Researcher: The target is the serine/threonine-protein kinase RsbW from Actinomycetes.

Target sequence: MAGERYRLTGFAMPEGLDELHDLLERAAAEDDTVDPTDLMLFETAVIEIASNVVKHGEPAGGVRWRFDLGITDTDLEATLHDDGQEFEGEVDRAMPDLDAEGGRGLALASSMLDELAYAREDDGNVWRMVKHRAERPEEG

Starting nanobody: QLQLVESGGGLVQAGGSMRLSCAASGSVEYYVVGWHRQAPGKQRELVAAITRYRTLYDDSVKGRFTISRDNTKNTVYLQMNSLKVEDTAVYYCARNTPGRGSEYYWGQGTQVTVSS

Modelled complex:
Amino acid sequence: MAGERYRLTGFAMPEGLDELHDLLERAAAEDDTVDPTDLMLFETAVIEIASNVVKHGEPAGGVRWRFDLGITDTDLEATLHDDGQEFEGEVDRAMPDLDAEGGRGLALASSMLDELAYAREDDGNVWRMVKHRAERPEEG
Amino acid sequence: QLQLVESGGGLVQAGGSMRLSCAASGSVEYYVVGWHRQAPGKQRELVAAITRYRTLYDDSVKGRFTISRDNTKNTVYLQMNSLKVEDTAVYYCARNTPGRGSEYYWGQGTQVTVSS
Repeated sequence: MAGERYRLTGFAMPEGLDELHDLLERAAAEDDTVDPTDLMLFETAVIEIASNVVKHGEPAGGVRWRFDLGITDTDLEATLHDDGQEFEGEVDRAMPDLDAEGGRGLALASSMLDELAYAREDDGNVWRMVKHRAERPEEG
Repeated sequence: QLQLVESGGGLVQAGGSMRLSCAASGSVEYYVVGWHRQAPGKQRELVAAITRYRTLYDDSVKGRFTISRDNTKNTVYLQMNSLKVEDTAVYYCARNTPGRGSEYYWGQGTQVTVSS
């Protein structure tokens, strides 16, 4: 079972979020076996996590990142590496404290994933995201 | 339990326009919200969906229908232009449930009838 792999490198900036959207959309178009709803849920979670890196990265616009996307028969997988400051919070509960809307986004995104993990490594932050794909049959 | 209430359906002539509303009793911003339709004797099919980051349209409605969201009113809209007889169906609003899986809360539906 061969998986599809995609990579994006750039900076954690609003333009980088647009590039990430484009990558996910391209992956969906190239692999018509992915349930569009699973992909939209996954994309929402991925972009929410990436958006937090954009919002909280220091220096603003200077944080580099690399996004790796994998599509296997059973899973949608992503890894986001960034070289910003260490995330100070709990991965299983969002802890960017909210202002009007932002603080609950990570918790809701986390609830859409089957796995979310964070690690601080020598060369930066690593976020791992997995969503298990719906089983092949579209009959209910 | 989230409640979804569709409104705006009715009878319209082919070539006309109609706007559907889906009012939710809770947040729509961080979720997948979709419009689905079911014509008599056919399976329910996805028409359009929206997240906070993008929209998706079925090819049969692309360019004619526009989905949009008002987060302050917890409401999702479907603007339907250039309506065709084959657009006749019951239209349902759906939002994903929180947690794992791909389950949805569903509204009760609103009838759209396009006459020639």

Modeller: Every structure and binding outcome here comes from computation, not from experiment.

Researcher: The first trial makes Y53W and N96W in the nanobody. Tyr53 in CDR2 lies against target His21, Thr44 and Ile47 and hydrogen-bonds to Glu48, while Asn96 in CDR3 contacts target Leu41. What happens?

Modeller: Predicted binding is weaker, so the starting design remains the reference, the best so far. The variant has no reliable pose, but one or both tryptophans may be too bulky.

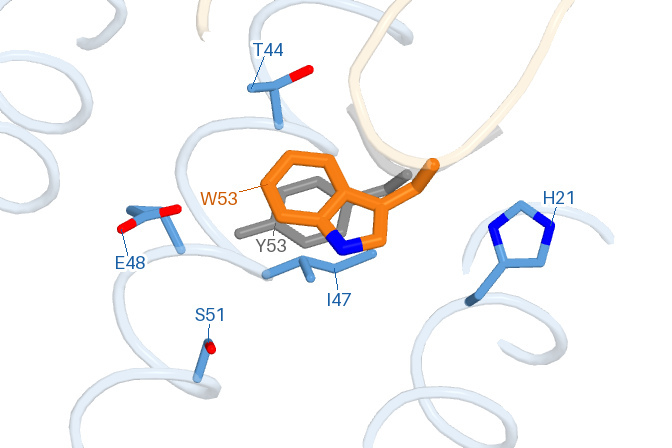
Y53W, with the old side chain gray, the new one orange, and target residues including His21, Thr44, Ile47 and Glu48 blue. These views use one predicted model apiece and draw its polar contacts as dashes; a bond that most other predictions lack is treated as absent in the text.

Researcher: What about Y30S and Y31V in CDR1? Tyr30 rests on target Leu108, and Tyr31 grazes target Leu108 and Met112.

Modeller: The pair is predicted to be deleterious. Its placement is uncertain, though smaller side chains would plausibly cover that hydrophobic patch less well.

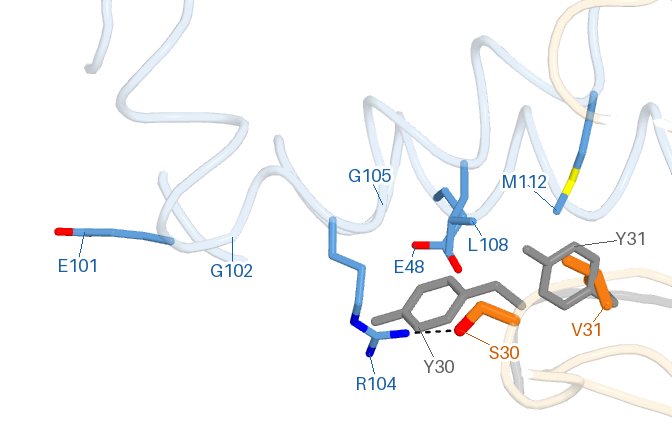
Y30S and Y31V near target Arg104, Leu108 and Met112.

Researcher: Next come Y53I and S102T, replacing the ring beside target Ile47 and a CDR3 serine that hydrogen-bonds to target Asp38.

Modeller: Predicted binding is reduced, and no dependable pose emerges. Both Tyr53 replacements remove its hydroxyl, which may matter for target Glu48, but neither is tested alone.

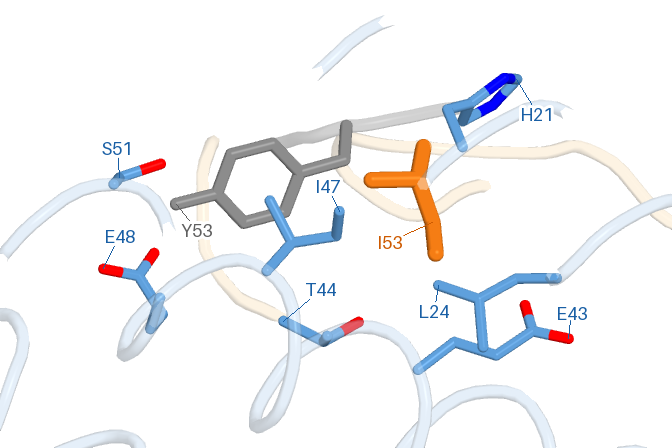
Y53I beside target His21, Thr44, Ile47 and Glu48.

Researcher: And G99R with S102D? In CDR3, Gly99 only brushes target Ser111 and Met112, while Ser102 has that bond to Asp38.

Modeller: Predicted binding is essentially unchanged, and the reference stays. Arg99 skims target Ser111, and Asp102 skims target Leu41. The Asp38 bond disappears, suggesting it contributes little.

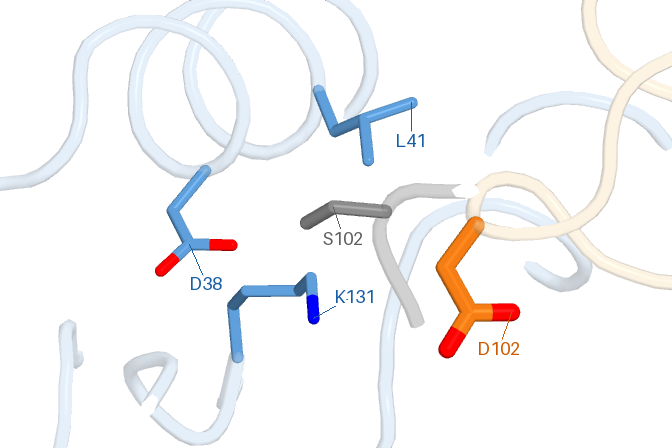
S102D with target Asp38, Leu41 and Lys131.

Researcher: How do R52Q and T97P fare? Arg52 in CDR2 forms a salt bridge with target Glu48, whereas Thr97 in CDR3 has no consistent target contact.

Modeller: Together they give weaker predicted binding. The new contacts cannot be read reliably. Losing the charge could be responsible, or proline could distort CDR3.

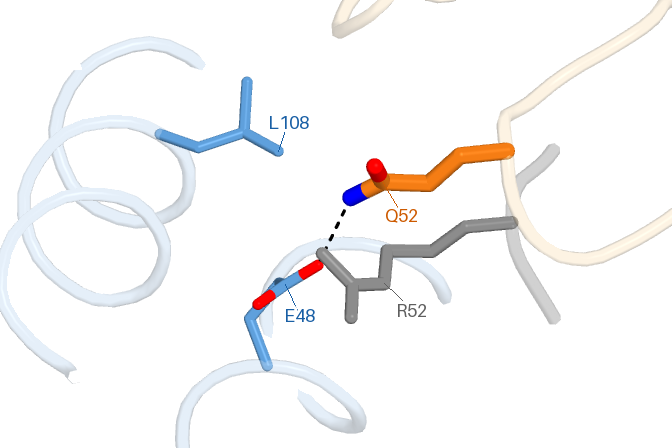
R52Q near target Glu48 and Leu108.

Researcher: Take R54Q and L56I in CDR2. Arg54 lies against target Glu43 in a salt bridge, and Leu56 sits on target Pro36 and Met40.

Modeller: These substitutions are predicted to be deleterious and leave the pose unresolved. Glutamine cannot supply the charge pair, and isoleucine's earlier branching may fit the helix surface poorly.

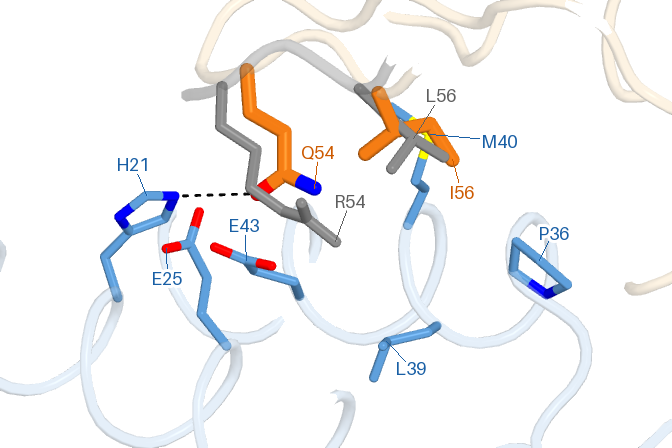
R54Q and L56I facing target Pro36, Met40 and Glu43.

Researcher: What does R54N do alone, replacing that same partner of target Glu43?

Modeller: It reduces predicted binding. There is again no trustworthy pose, but this trial isolates position 54. A long, positive side chain probably suits Glu43 better than a short, neutral amide.

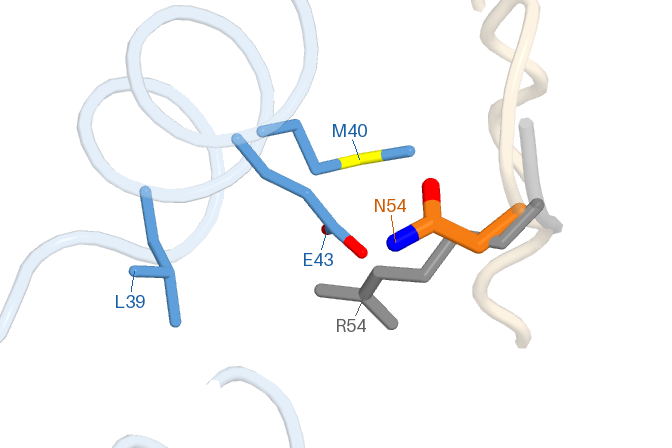
R54N, laid onto the earlier design's pose, with target Leu39, Met40 and Glu43.

Researcher: And S102N alone, at the serine bonded to target Asp38?

Modeller: It is predicted to be neutral and is not kept. Asn102 hydrogen-bonds to target Lys131 and touches Ala134, while binder Tyr53 adds packing against target Glu48. Exchanging polar partners here seems an even trade.

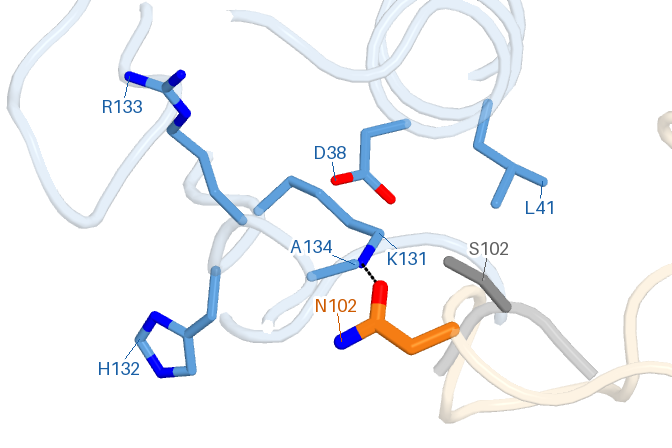
S102N among target Asp38, Lys131 and Ala134.

Researcher: Now consider L56Y and Y104W. Leu56 contacts target Pro36 and Met40, and Tyr104 in CDR3 leans on target Thr37.

Modeller: Predicted binding is far stronger, and this variant becomes the reference. Tyr56 and Trp104 keep the same partners, so contacts alone don't explain the gain. Larger aromatic surfaces may cover this helix more fully, but neither substitution can be credited separately.

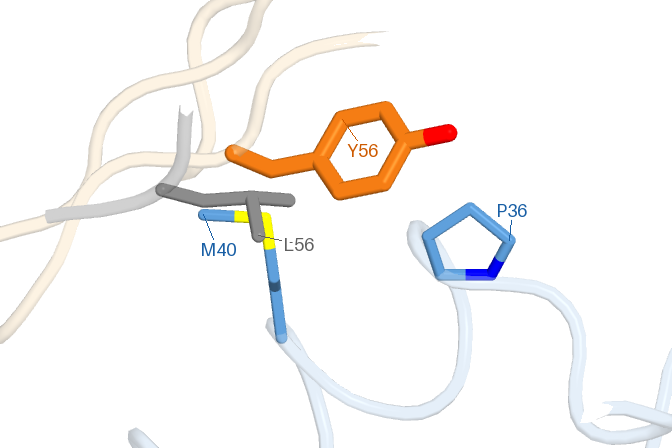
L56Y against target Pro36 and Met40.

Researcher: From that reference, what about Y56F and R100F? Tyr56 covers target Pro36 and Met40, and Arg100 in CDR3 lies against target Asp114.

Modeller: Predicted binding is greatly reduced, so neither is kept. Phe56 retains the tyrosine's partners, whereas Phe100 makes no lasting contact. That points toward losing a positive residue beside an acidic one, although this pair cannot rule out the missing hydroxyl.

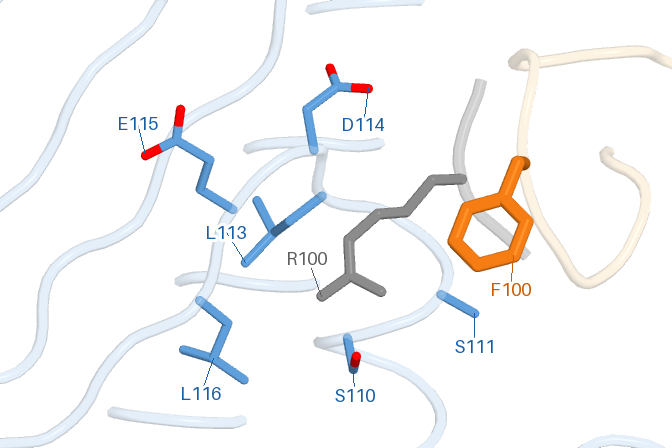
R100F near target Ser111, Asp114 and Glu115.

Researcher: Next are Y30N and R52Q, changing the ring on target Leu108 and the arginine bridged to target Glu48.

Modeller: Predicted binding is about the same, and the reference holds. Asn30 still meets Leu108, and Gln52 hydrogen-bonds to Glu48, so amides seem adequate here. The earlier loss with R52Q may reflect T97P, or this reference may simply be more tolerant.

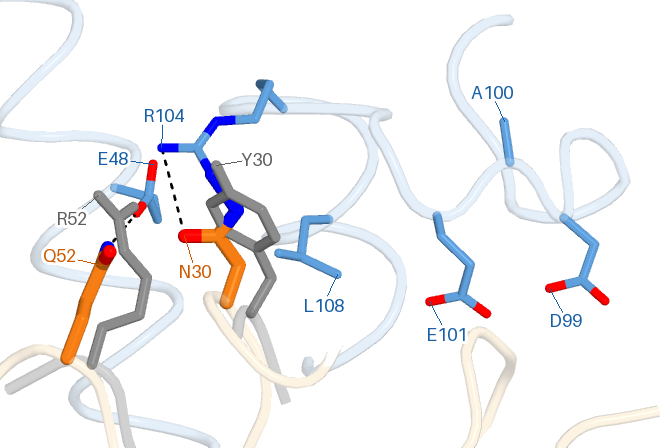
Y30N and R52Q with target Glu48, Arg104 and Leu108.

Researcher: What of I50M and T51N in CDR2? Ile50 scarcely reaches target Met40, while Thr51 sits against it.

Modeller: Predicted binding is improved, and both enter the reference. Met50 stays peripheral. Asn51 keeps the packing and hydrogen-bonds to the target's Met40 backbone, Glu43 and Thr44. Binder Tyr53 gains packing with target His21 and Glu43, while binder Tyr56 loses it with Met40. Asparagine's amide both donates and accepts hydrogen bonds, a plausible source of the gain, though it is not tested alone.

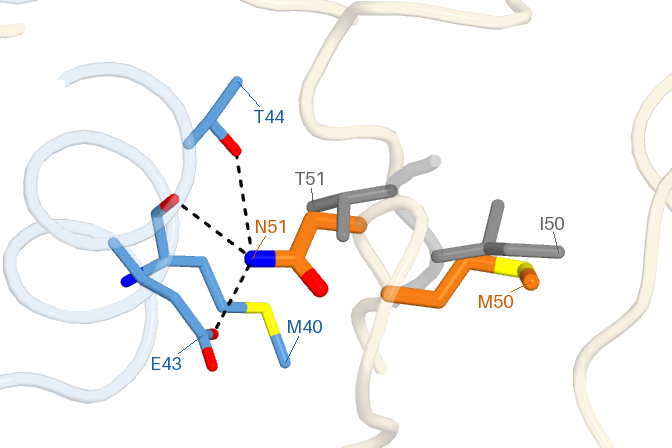
T51N and I50M beside target Met40, Glu43 and Thr44.

Researcher: How about G101P in CDR3? The backbone of Gly101 hydrogen-bonds to target Asp114.

Modeller: This substitution is predicted to be beneficial and is carried forward. Pro101 nestles against target Met112, Leu113, Asp114 and Lys131. Binder Tyr30 picks up target Arg104, and binder Arg54 picks up target Met40. The glycine's hydrogen bond goes, as do those from binder Asn51 to target Thr44 and binder Ser102 to target Lys131. Added packing and a stiffer loop probably outweigh those losses.

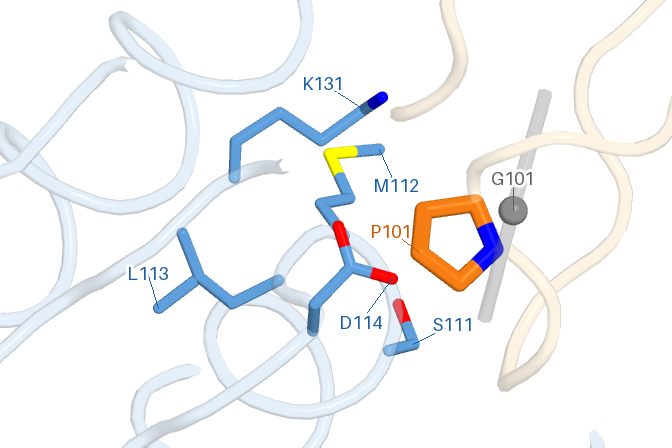
G101P among target Met112, Leu113, Asp114 and Lys131.

Researcher: Then R54N with T55H? Binder Arg54 now contacts target Met40 as well as bridging to Glu43, and binder Thr55 just grazes Met40.

Modeller: Predicted binding is weaker, so the reference stands. Asn54 only brushes target Glu25, Met40 and Glu43, and His55 remains marginal. Binder Asn51 and Tyr53 regain hydrogen bonds to target Thr44 and Glu48 respectively, apparently too little to replace the salt bridge and packing.

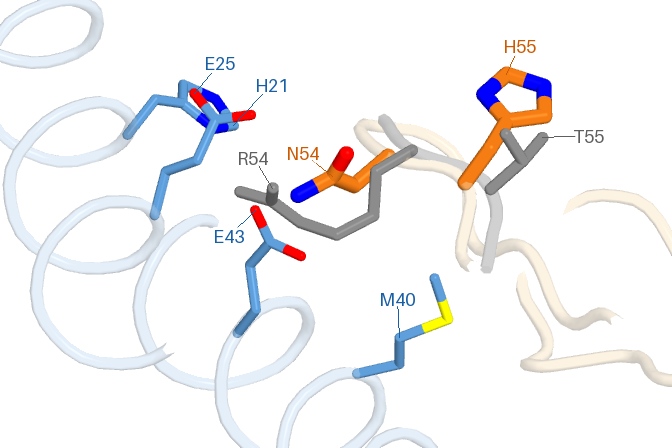
R54N and T55H near target Glu25, Met40 and Glu43.

Researcher: And Y56F by itself, where the tyrosine now rests on target Pro36?

Modeller: That leaves predicted binding roughly unchanged, and tyrosine stays. Phe56 keeps the Pro36 contact, so the hydroxyl looks dispensable. This makes R100F the likelier cause of the earlier large loss, though the reference has changed since.

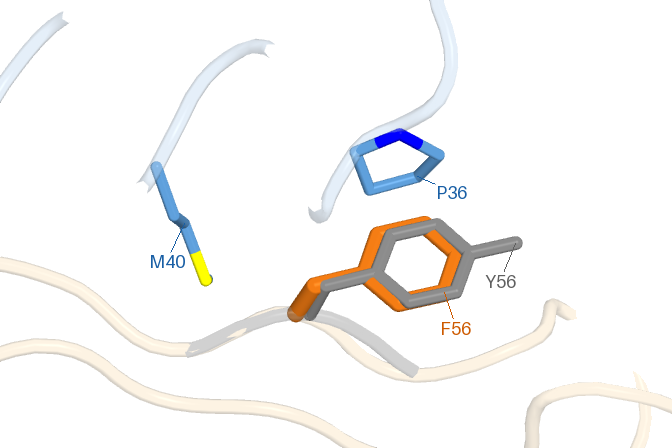
Y56F with target Pro36 and Met40.

Researcher: Which design comes out best overall?

Modeller: The one carrying I50M, T51N, L56Y, G101P and Y104W. Its predicted binding is far stronger than the starting design's, and its interface is modelled with confidence.

Final sequence: QLQLVESGGGLVQAGGSMRLSCAASGSVEYYVVGWHRQAPGKQRELVAAMNRYRTYYDDSVKGRFTISRDNTKNTVYLQMNSLKVEDTAVYYCARNTPGRPSEWYWGQGTQVTVSS

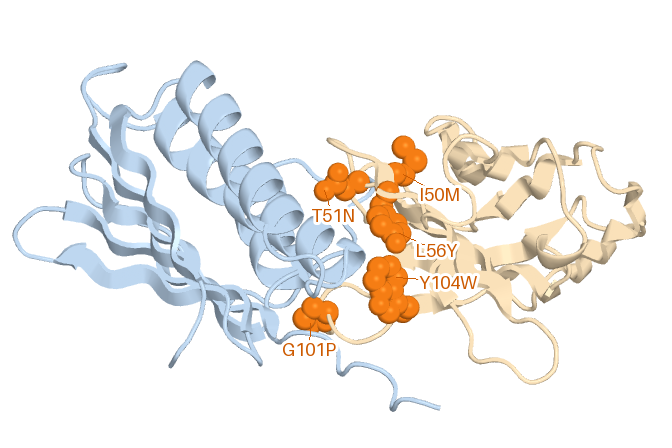
The whole final complex, with the target pale blue, the binder pale orange and side chains that differ from the start as orange spheres.

Researcher: So what does this target want from a binder?

Modeller: The predictions favor broad coverage of the target helix bearing Pro36, Thr37, Met40 and Leu41. The binder supplies an aromatic ring at 56 and tryptophan at 104, supported by Val32, Leu46, Ala49 and Asn96. Further along, target Glu43 appears to want a long positive side chain at binder position 54 and probably an amide at 51. Binder Tyr53 covers target His21 and Ile47, while position 52 offers target Glu48 a polar partner, either arginine or, in one setting, glutamine.

On the neighbouring surface, the predictions favor binder proline at 101 against target Met112 through Asp114, with binder position 30 touching target Leu108. Binder position 102 tolerates aspartate or asparagine.

They disfavor shortening binder Arg54 to a neutral amide and, probably, putting phenylalanine at 100. Replacing Tyr53, shrinking both CDR1 tyrosines, or introducing Trp96 or Pro97 also looks risky, although that evidence comes only from paired substitutions.